Side-chain replacements in a minibinder against a DUF3263 protein

The target was a DUF3263 domain-containing protein from Nocardiaceae.

Target sequence: MTPLDSVDPLMAFAVAWEPYGGASAADVFVEFGLHMVEYRRRLAEQLRSPSTEHLEPALRERLLNYSTRPPLRSRRIGE

Starting binder sequence: STLREQVERALRKYAGFYGAYKAVRAAAGGRDTPGVIAFRSDTLEVMRVLIGRFRANGLMELVREFERLVEEVQ

Predicted structure:
Amino acid sequence: MTPLDSVDPLMAFAVAWEPYGGASAADVFVEFGLHMVEYRRRLAEQLRSPSTEHLEPALRERLLNYSTRPPLRSRRIGE
Amino acid sequence: STLREQVERALRKYAGFYGAYKAVRAAAGGRDTPGVIAFRSDTLEVMRVLIGRFRANGLMELVREFERLVEEVQ
Repeated sequence: MTPLDSVDPLMAFAVAWEPYGGASAADVFVEFGLHMVEYRRRLAEQLRSPSTEHLEPALRERLLNYSTRPPLRSRRIGE
Repeated sequence: STLREQVERALRKYAGFYGAYKAVRAAAGGRDTPGVIAFRSDTLEVMRVLIGRFRANGLMELVREFERLVEEVQ
């Protein structure tokens, strides 16, 4: 059981965006002022920490895969 | 908070964000490393979103200033 004051804001944000394919660079900027590379790096570090052992294993794996992918530079339509 | 205050906060946050890109670029010594490319891509995406928000609020001097900055970053 985790008190609300101890929830890591970066992890909560990443979990919230996961069903939608992950936060965009603009969403990350608005929330944290971070570049996507740094956001993903911090997310990967958190996922390796014991503090995230409670996550559903499938969710944790999807977040880990997301955190190691290069950010998209442009949107592709129809391709 | 007022529109003026919201814009000021956004510009302060953007200044730090852009500073991080400049730092990565400087560390690369003029090379387009994967890190520089990723930071530049994020920077361009954020600038375009900010341009859209400034335009939607009628802040046309900021729109033109950021459009010029996009040209410099590209």

The structures and binding effects described here, however plausible, were computed and not measured.

The first step made two replacements in the binder's second helix, Asp42Ile and Val46Leu. For binding to the target, the pair was predicted to be very harmful. In the starting design, Asp42 had rested against target Ala25, His35 and Met36 and hydrogen-bonded to the Met36 backbone, while Val46 had touched target Phe29. The variant could not be placed reliably on the target. An isoleucine side chain cannot form that hydrogen bond, and leucine needs more room than valine, so either change could have been responsible. The starting design remained the template, the best design so far and the base for the next step.

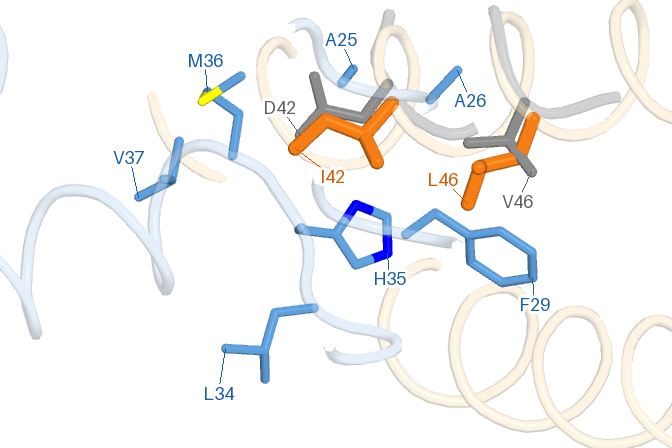
Asp42Ile and Val46Leu overlaid on the template's pose near target Ala25, Phe29, His35 and Met36, with old side chains in gray, new ones in orange and target residues in blue. In every panel, a dashed line is a polar contact in that particular model; the discussion ignores those that don't recur across predictions.

The second step combined Phe17Gln in the binder's first helix with Ser41Gln in its second. The model indicated severely impaired binding, and both were dropped. Phe17 had lain against target Phe29, Leu34 and His35, with a backbone hydrogen bond to His35, whereas Ser41 had made no lasting contact. No trustworthy arrangement of the complex emerged. The likelier cause was the exchange of a broad aromatic face for a flexible polar amide, although the pairing left this unproven.

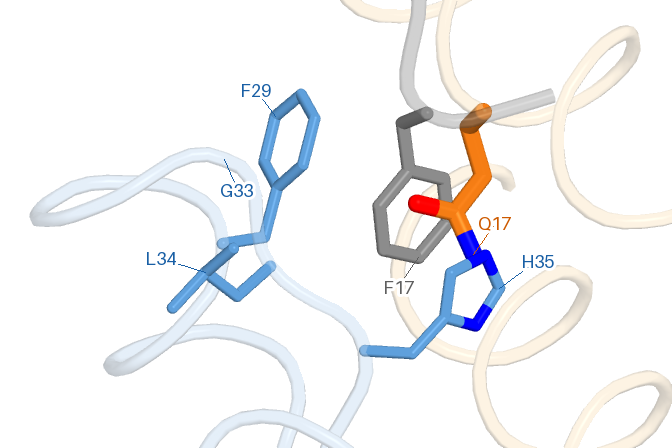
Phe17Gln overlaid on the template's pose, with target Phe29, Gly33, Leu34 and His35.

Next came Lys13Val alone, in the binder's first helix. Assessed against the target, it showed a large loss in predicted affinity. Lys13 had packed against target Phe29 and Gly33 and donated a hydrogen bond to the backbone of target Val30. With valine, the binder's position became uncertain. Lysine offers a long hydrocarbon stem with a polar tip, and valine probably lacked both the reach and the bonding group that this site called for.

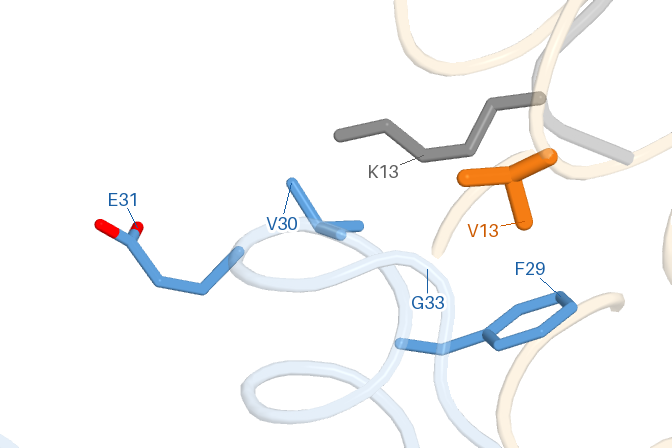
Lys13Val beside target Phe29, Val30, Glu31 and Gly33.

The fourth step tried Lys13Thr at the same binder position. This replacement was computed to be highly detrimental to binding. The model found no dependable fit to succeed the one in which lysine met target Phe29, Val30 and Gly33. Threonine has roughly the shape of valine but carries a hydroxyl, so the result suggested that polarity on a short, branched side chain could not substitute for length. The template kept Lys13.

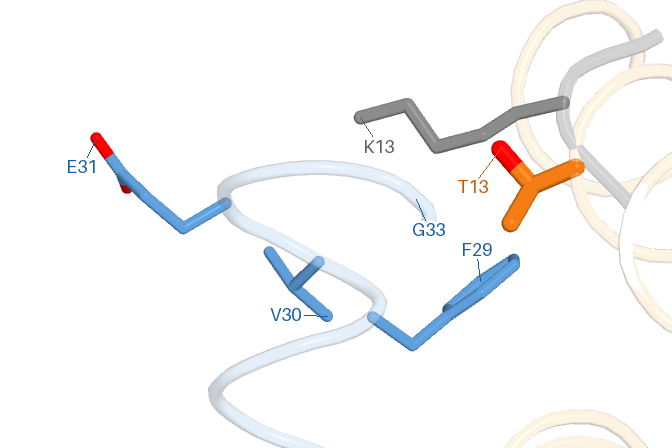
Lys13Thr overlaid on the template's pose, with target Phe29, Val30, Glu31 and Gly33.

The fifth step paired Phe17Gln with Ala38Val, in the binder's second helix. Modelled binding was greatly impaired, and the template stood. Ala38 had only grazed target Val37 and Pro71, and the variant gave no reliable complex from which to read new contacts. Valine may have crowded that spot. Still, Phe17Gln had now fared badly with two different partners, which pointed toward the loss of the ring from target Phe29, Leu34 and His35 as the shared cause.

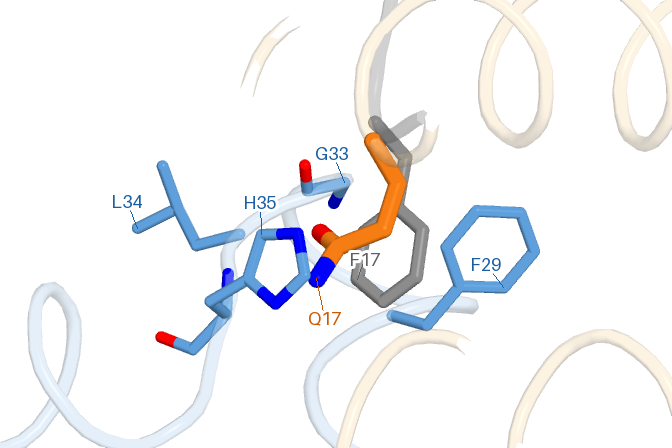
Phe17Gln from this variant, laid onto the template's pose near target Phe29, Gly33, Leu34 and His35.

The sixth step introduced Tyr18Leu and Ala27Arg, both in the binder's first helix. The variant lost predicted affinity and was set aside. Neither position touched the target consistently, before or after. Elsewhere, binder Lys13 and Asp42 gained hydrogen bonds to the backbones of target Glu31 and Val37, respectively. Target His35 gained one from binder Thr43 but lost its bond to the backbone of binder Phe17. These shifts did not clearly explain the result, but they showed that new hydrogen bonds need not mean a better design.

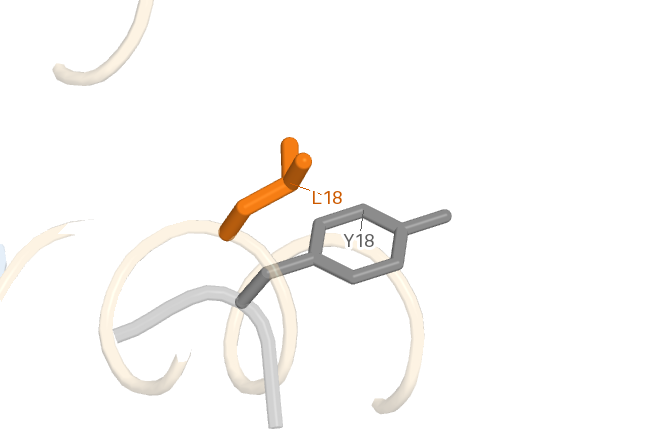
Tyr18Leu on the binder, with no target residue near enough to be drawn.

The seventh step put Ala10Ile in the binder's first helix and Phe39Tyr in its second. For binding to the target, the combination was predicted to be beneficial. Ile10 only brushed target Phe29, as alanine had, and Tyr39 lay against target His35 and Val37, as phenylalanine had. The contacts therefore offered no clear explanation, and neither replacement could take the credit alone. Isoleucine added nonpolar surface, and tyrosine kept the ring while adding a hydroxyl, either of which might have helped. Both entered the template.

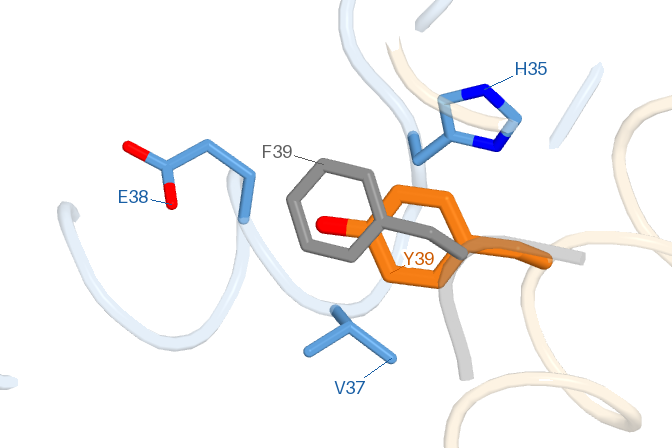
Phe39Tyr beside target His35, Val37 and Glu38.

The eighth step made Glu45Leu in the second helix of the new template. The model reported essentially unaltered binding. Leucine leaned on target Ala25 just as glutamate had, although binder Asp42 no longer packed against target Met36. The negative charge at position 45 thus appeared dispensable in this setting, perhaps because either side chain could supply carbon atoms to meet the small alanine. With no advantage, the replacement was not kept.

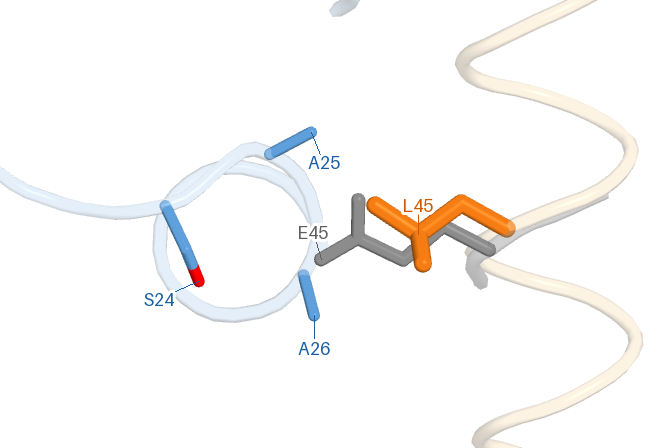
Glu45Leu beside target Ser24, Ala25 and Ala26.

The ninth step was Gly35Leu, also in the binder's second helix. Against the target, this variant showed a gain in computed affinity. Glycine had made no steady contact, whereas leucine reached target Val37. Other parts of the binder engaged too: Ile10 settled against target Phe29, Ala38 packed against target Pro71, and Glu45 hydrogen-bonded to the backbone of target Ala26. Leucine plausibly helped by covering a nonpolar patch, and it may also have steadied the helix, since it favors that conformation far more than glycine does. Leu35 joined Ile10 and Tyr39 in the template.

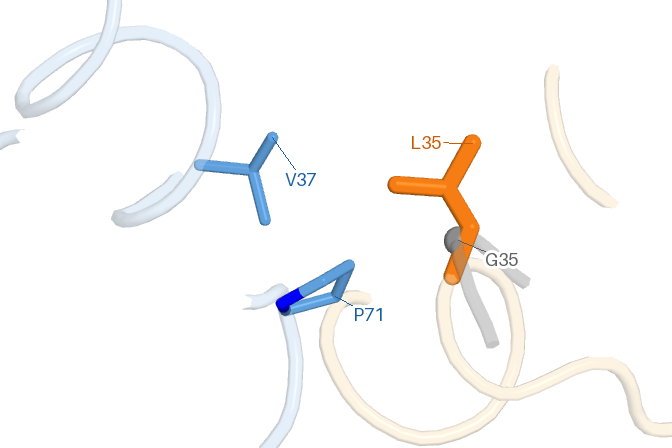
Gly35Leu beside target Val37 and Pro71.

The tenth step placed Val46Trp in the binder's second helix. Its expected effect on binding was strongly harmful. Valine had sat against target Phe29, and with tryptophan the binder found no well-defined position. Binder Ile10, Lys13, Tyr14, Phe17 and Leu50 already surrounded that same target ring, so there was probably too little space for a bulky indole. The template kept its valine.

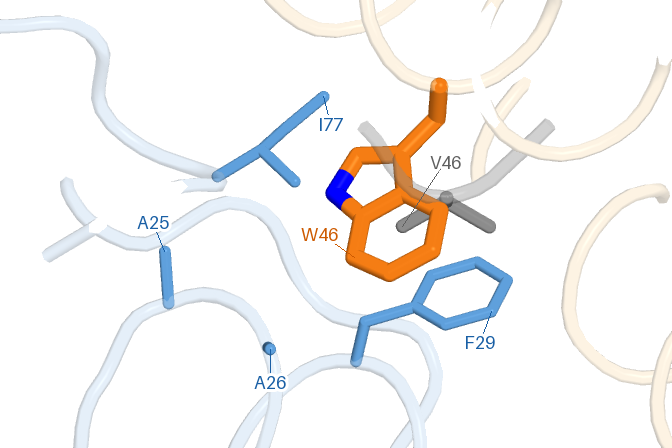
Val46Trp with target Ala25, Ala26, Phe29 and Ile77.

The eleventh step joined Phe17Ile to Ala20Gly in the binder's first helix. The prediction was for badly impaired binding, and neither was retained. Phe17 had covered target Phe29, Leu34 and His35, while Ala20 had only skimmed His35. The variant yielded no credible docked structure. Isoleucine is hydrophobic but lacks a flat ring, so nonpolar character alone may have been insufficient at position 17. Glycine could also have loosened the helix, and the two effects could not be separated.

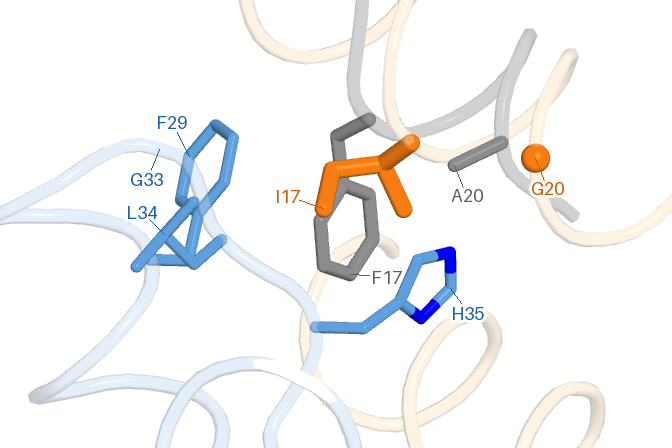
Phe17Ile and Ala20Gly with target Phe29, Gly33, Leu34 and His35.

The twelfth step combined Lys13Tyr in the binder's first helix with Ser41Glu in its second. The result was a loss in modelled affinity, leaving the template unchanged. Tyr13 kept lysine's contacts with target Phe29 and Gly33, added Phe32, and hydrogen-bonded to the target backbone at Glu31 instead of Val30. Position 41 still had no steady contact. Binder Arg9 gained a hydrogen bond to the target Val30 backbone, and binder Asp42 gained one to target His35. Target Ala25 now met binder Val46 in place of Asp42, and binder Glu45 lost its bond to target Ala26. Tyrosine seemed long enough to preserve a defined complex, unlike valine or threonine, but it may have shifted the fit. The added charge of Glu41 could also have contributed.

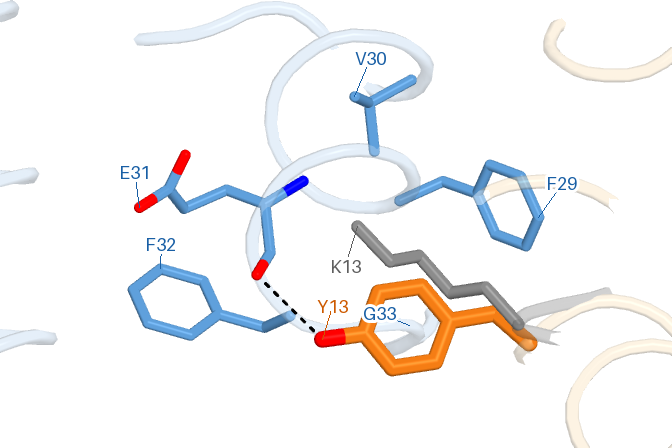
Lys13Tyr with target Phe29, Val30, Glu31, Phe32 and Gly33.

The thirteenth step brought Ile10Phe and Lys13Trp into the binder's first helix. Together they were predicted to harm binding, and they were not carried forward. Phe10 touched target Val30 as well as Phe29. Trp13 spread across target Phe29, Glu31, Phe32 and Gly33, but lysine's hydrogen bond to the target Val30 backbone was gone. The wider contact may not have repaid the loss of that bond or the cost of fitting two large rings close together.

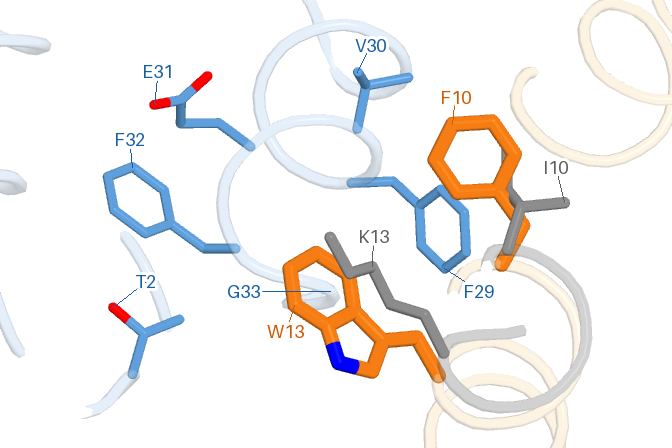
Ile10Phe and Lys13Trp with target Phe29, Val30, Glu31, Phe32 and Gly33.

The fourteenth step tested Leu50Gln alone, in the binder's second helix. The model returned sharply impaired binding. Leucine had pressed against target Phe29, whereas glutamine made only glancing contact with Phe29 and Val30. Binder Leu35 and Asp42 came away from target Val37 and Ala25, respectively, and binder Phe17 lost its backbone hydrogen bond to target His35. A new bond from binder Thr43 to target His35 and new packing of binder Val46 on target Ala25 did not compensate. A polar amide probably suited the nonpolar surroundings of target Phe29 poorly, and Leu50 stayed.

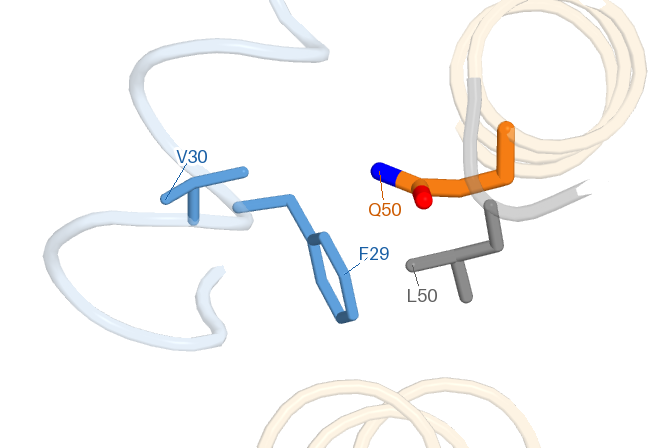
Leu50Gln beside target Phe29 and Val30.

The fifteenth step made Ile10His and Tyr21Leu in the binder's first helix. The variant suffered a large drop in predicted affinity and was discarded. Where isoleucine had packed against target Phe29, histidine scarcely reached Phe29 and Val30. Position 21 stayed at the fringe of target His35 with either side chain. The contacts of binder Leu35 with target Val37 and of binder Ala38 with target Pro71 disappeared, as did the hydrogen bond from binder Glu45 to target Ala26. The more polar histidine may have loosened the cluster around target Phe29, though a role for Tyr21Leu could not be excluded.

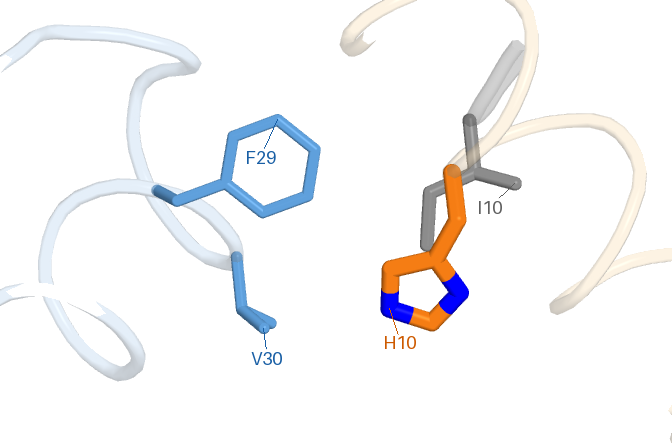
Ile10His beside target Phe29 and Val30.

The sixteenth step paired Tyr14Leu with Phe17Ile in the binder's first helix. For binding to the target, the pair was computed to be very damaging, and the template was retained. Both original rings had rested on target Phe29, and Phe17 had also met target Leu34 and His35. Without them, the model could not settle on a bound arrangement. Smaller aliphatic side chains probably failed to reproduce the aromatic packing. Every variant lacking Phe17 had fared far worse, although each had carried a second replacement.

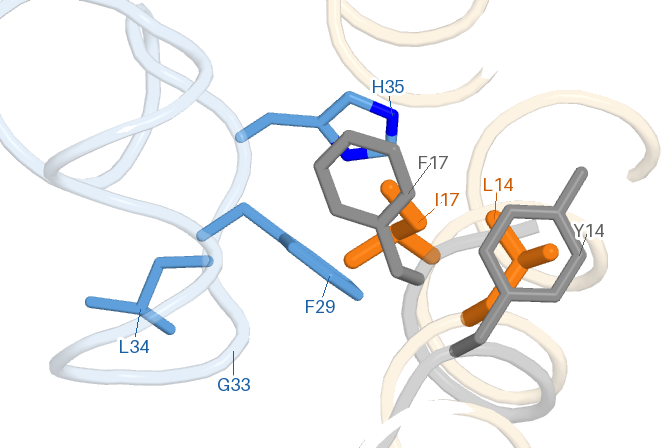
Tyr14Leu and Phe17Ile with target Phe29, Gly33, Leu34 and His35.

The best design overall was the template formed at the ninth step, carrying Ala10Ile, Gly35Leu and Phe39Tyr. Its predicted binding was far better than that of the starting design, and its interface was modelled with confidence.

Final binder sequence: STLREQVERILRKYAGFYGAYKAVRAAAGGRDTPLVIAYRSDTLEVMRVLIGRFRANGLMELVREFERLVEEVQ

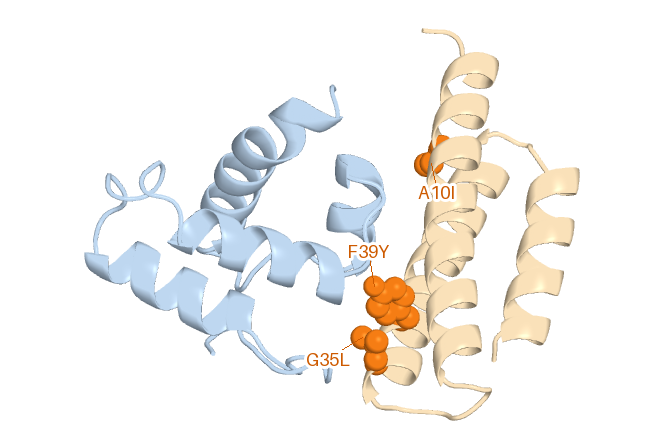
The whole final complex, with the target in pale blue, the binder in pale orange and the side chains from Ala10Ile, Gly35Leu and Phe39Tyr as orange spheres.

Taken together, the predictions favored a snug, largely nonpolar enclosure for target Phe29, built from binder Ile10, Tyr14, Phe17, Val46 and Leu50 along with the stem of Lys13. The preferred side chains appeared to be aromatic at positions 14 and 17, aliphatic at 10 and 50, and compact at 46. Position 13 did best with lysine, long and slender enough to hydrogen-bond to the backbone of target Val30.

Along the binder's second helix, the predictions also favored leucine at 35 against target Val37, a ring at 39 against target His35 and Val37, and keeping Asp42 with its bond to the target Met36 backbone. Binder Ala38 on target Pro71, Glu45 on target Ala25 and Ala26, and Val49 on target Ala26 completed the interface, with position 45 tolerating leucine in an earlier template. The clearest things to avoid were short, branched side chains at 13, a bulky ring at 46 and a polar amide at 50. Paired replacements argued, less directly, against giving up Phe17 or Asp42 and against placing rings at 10 and 13.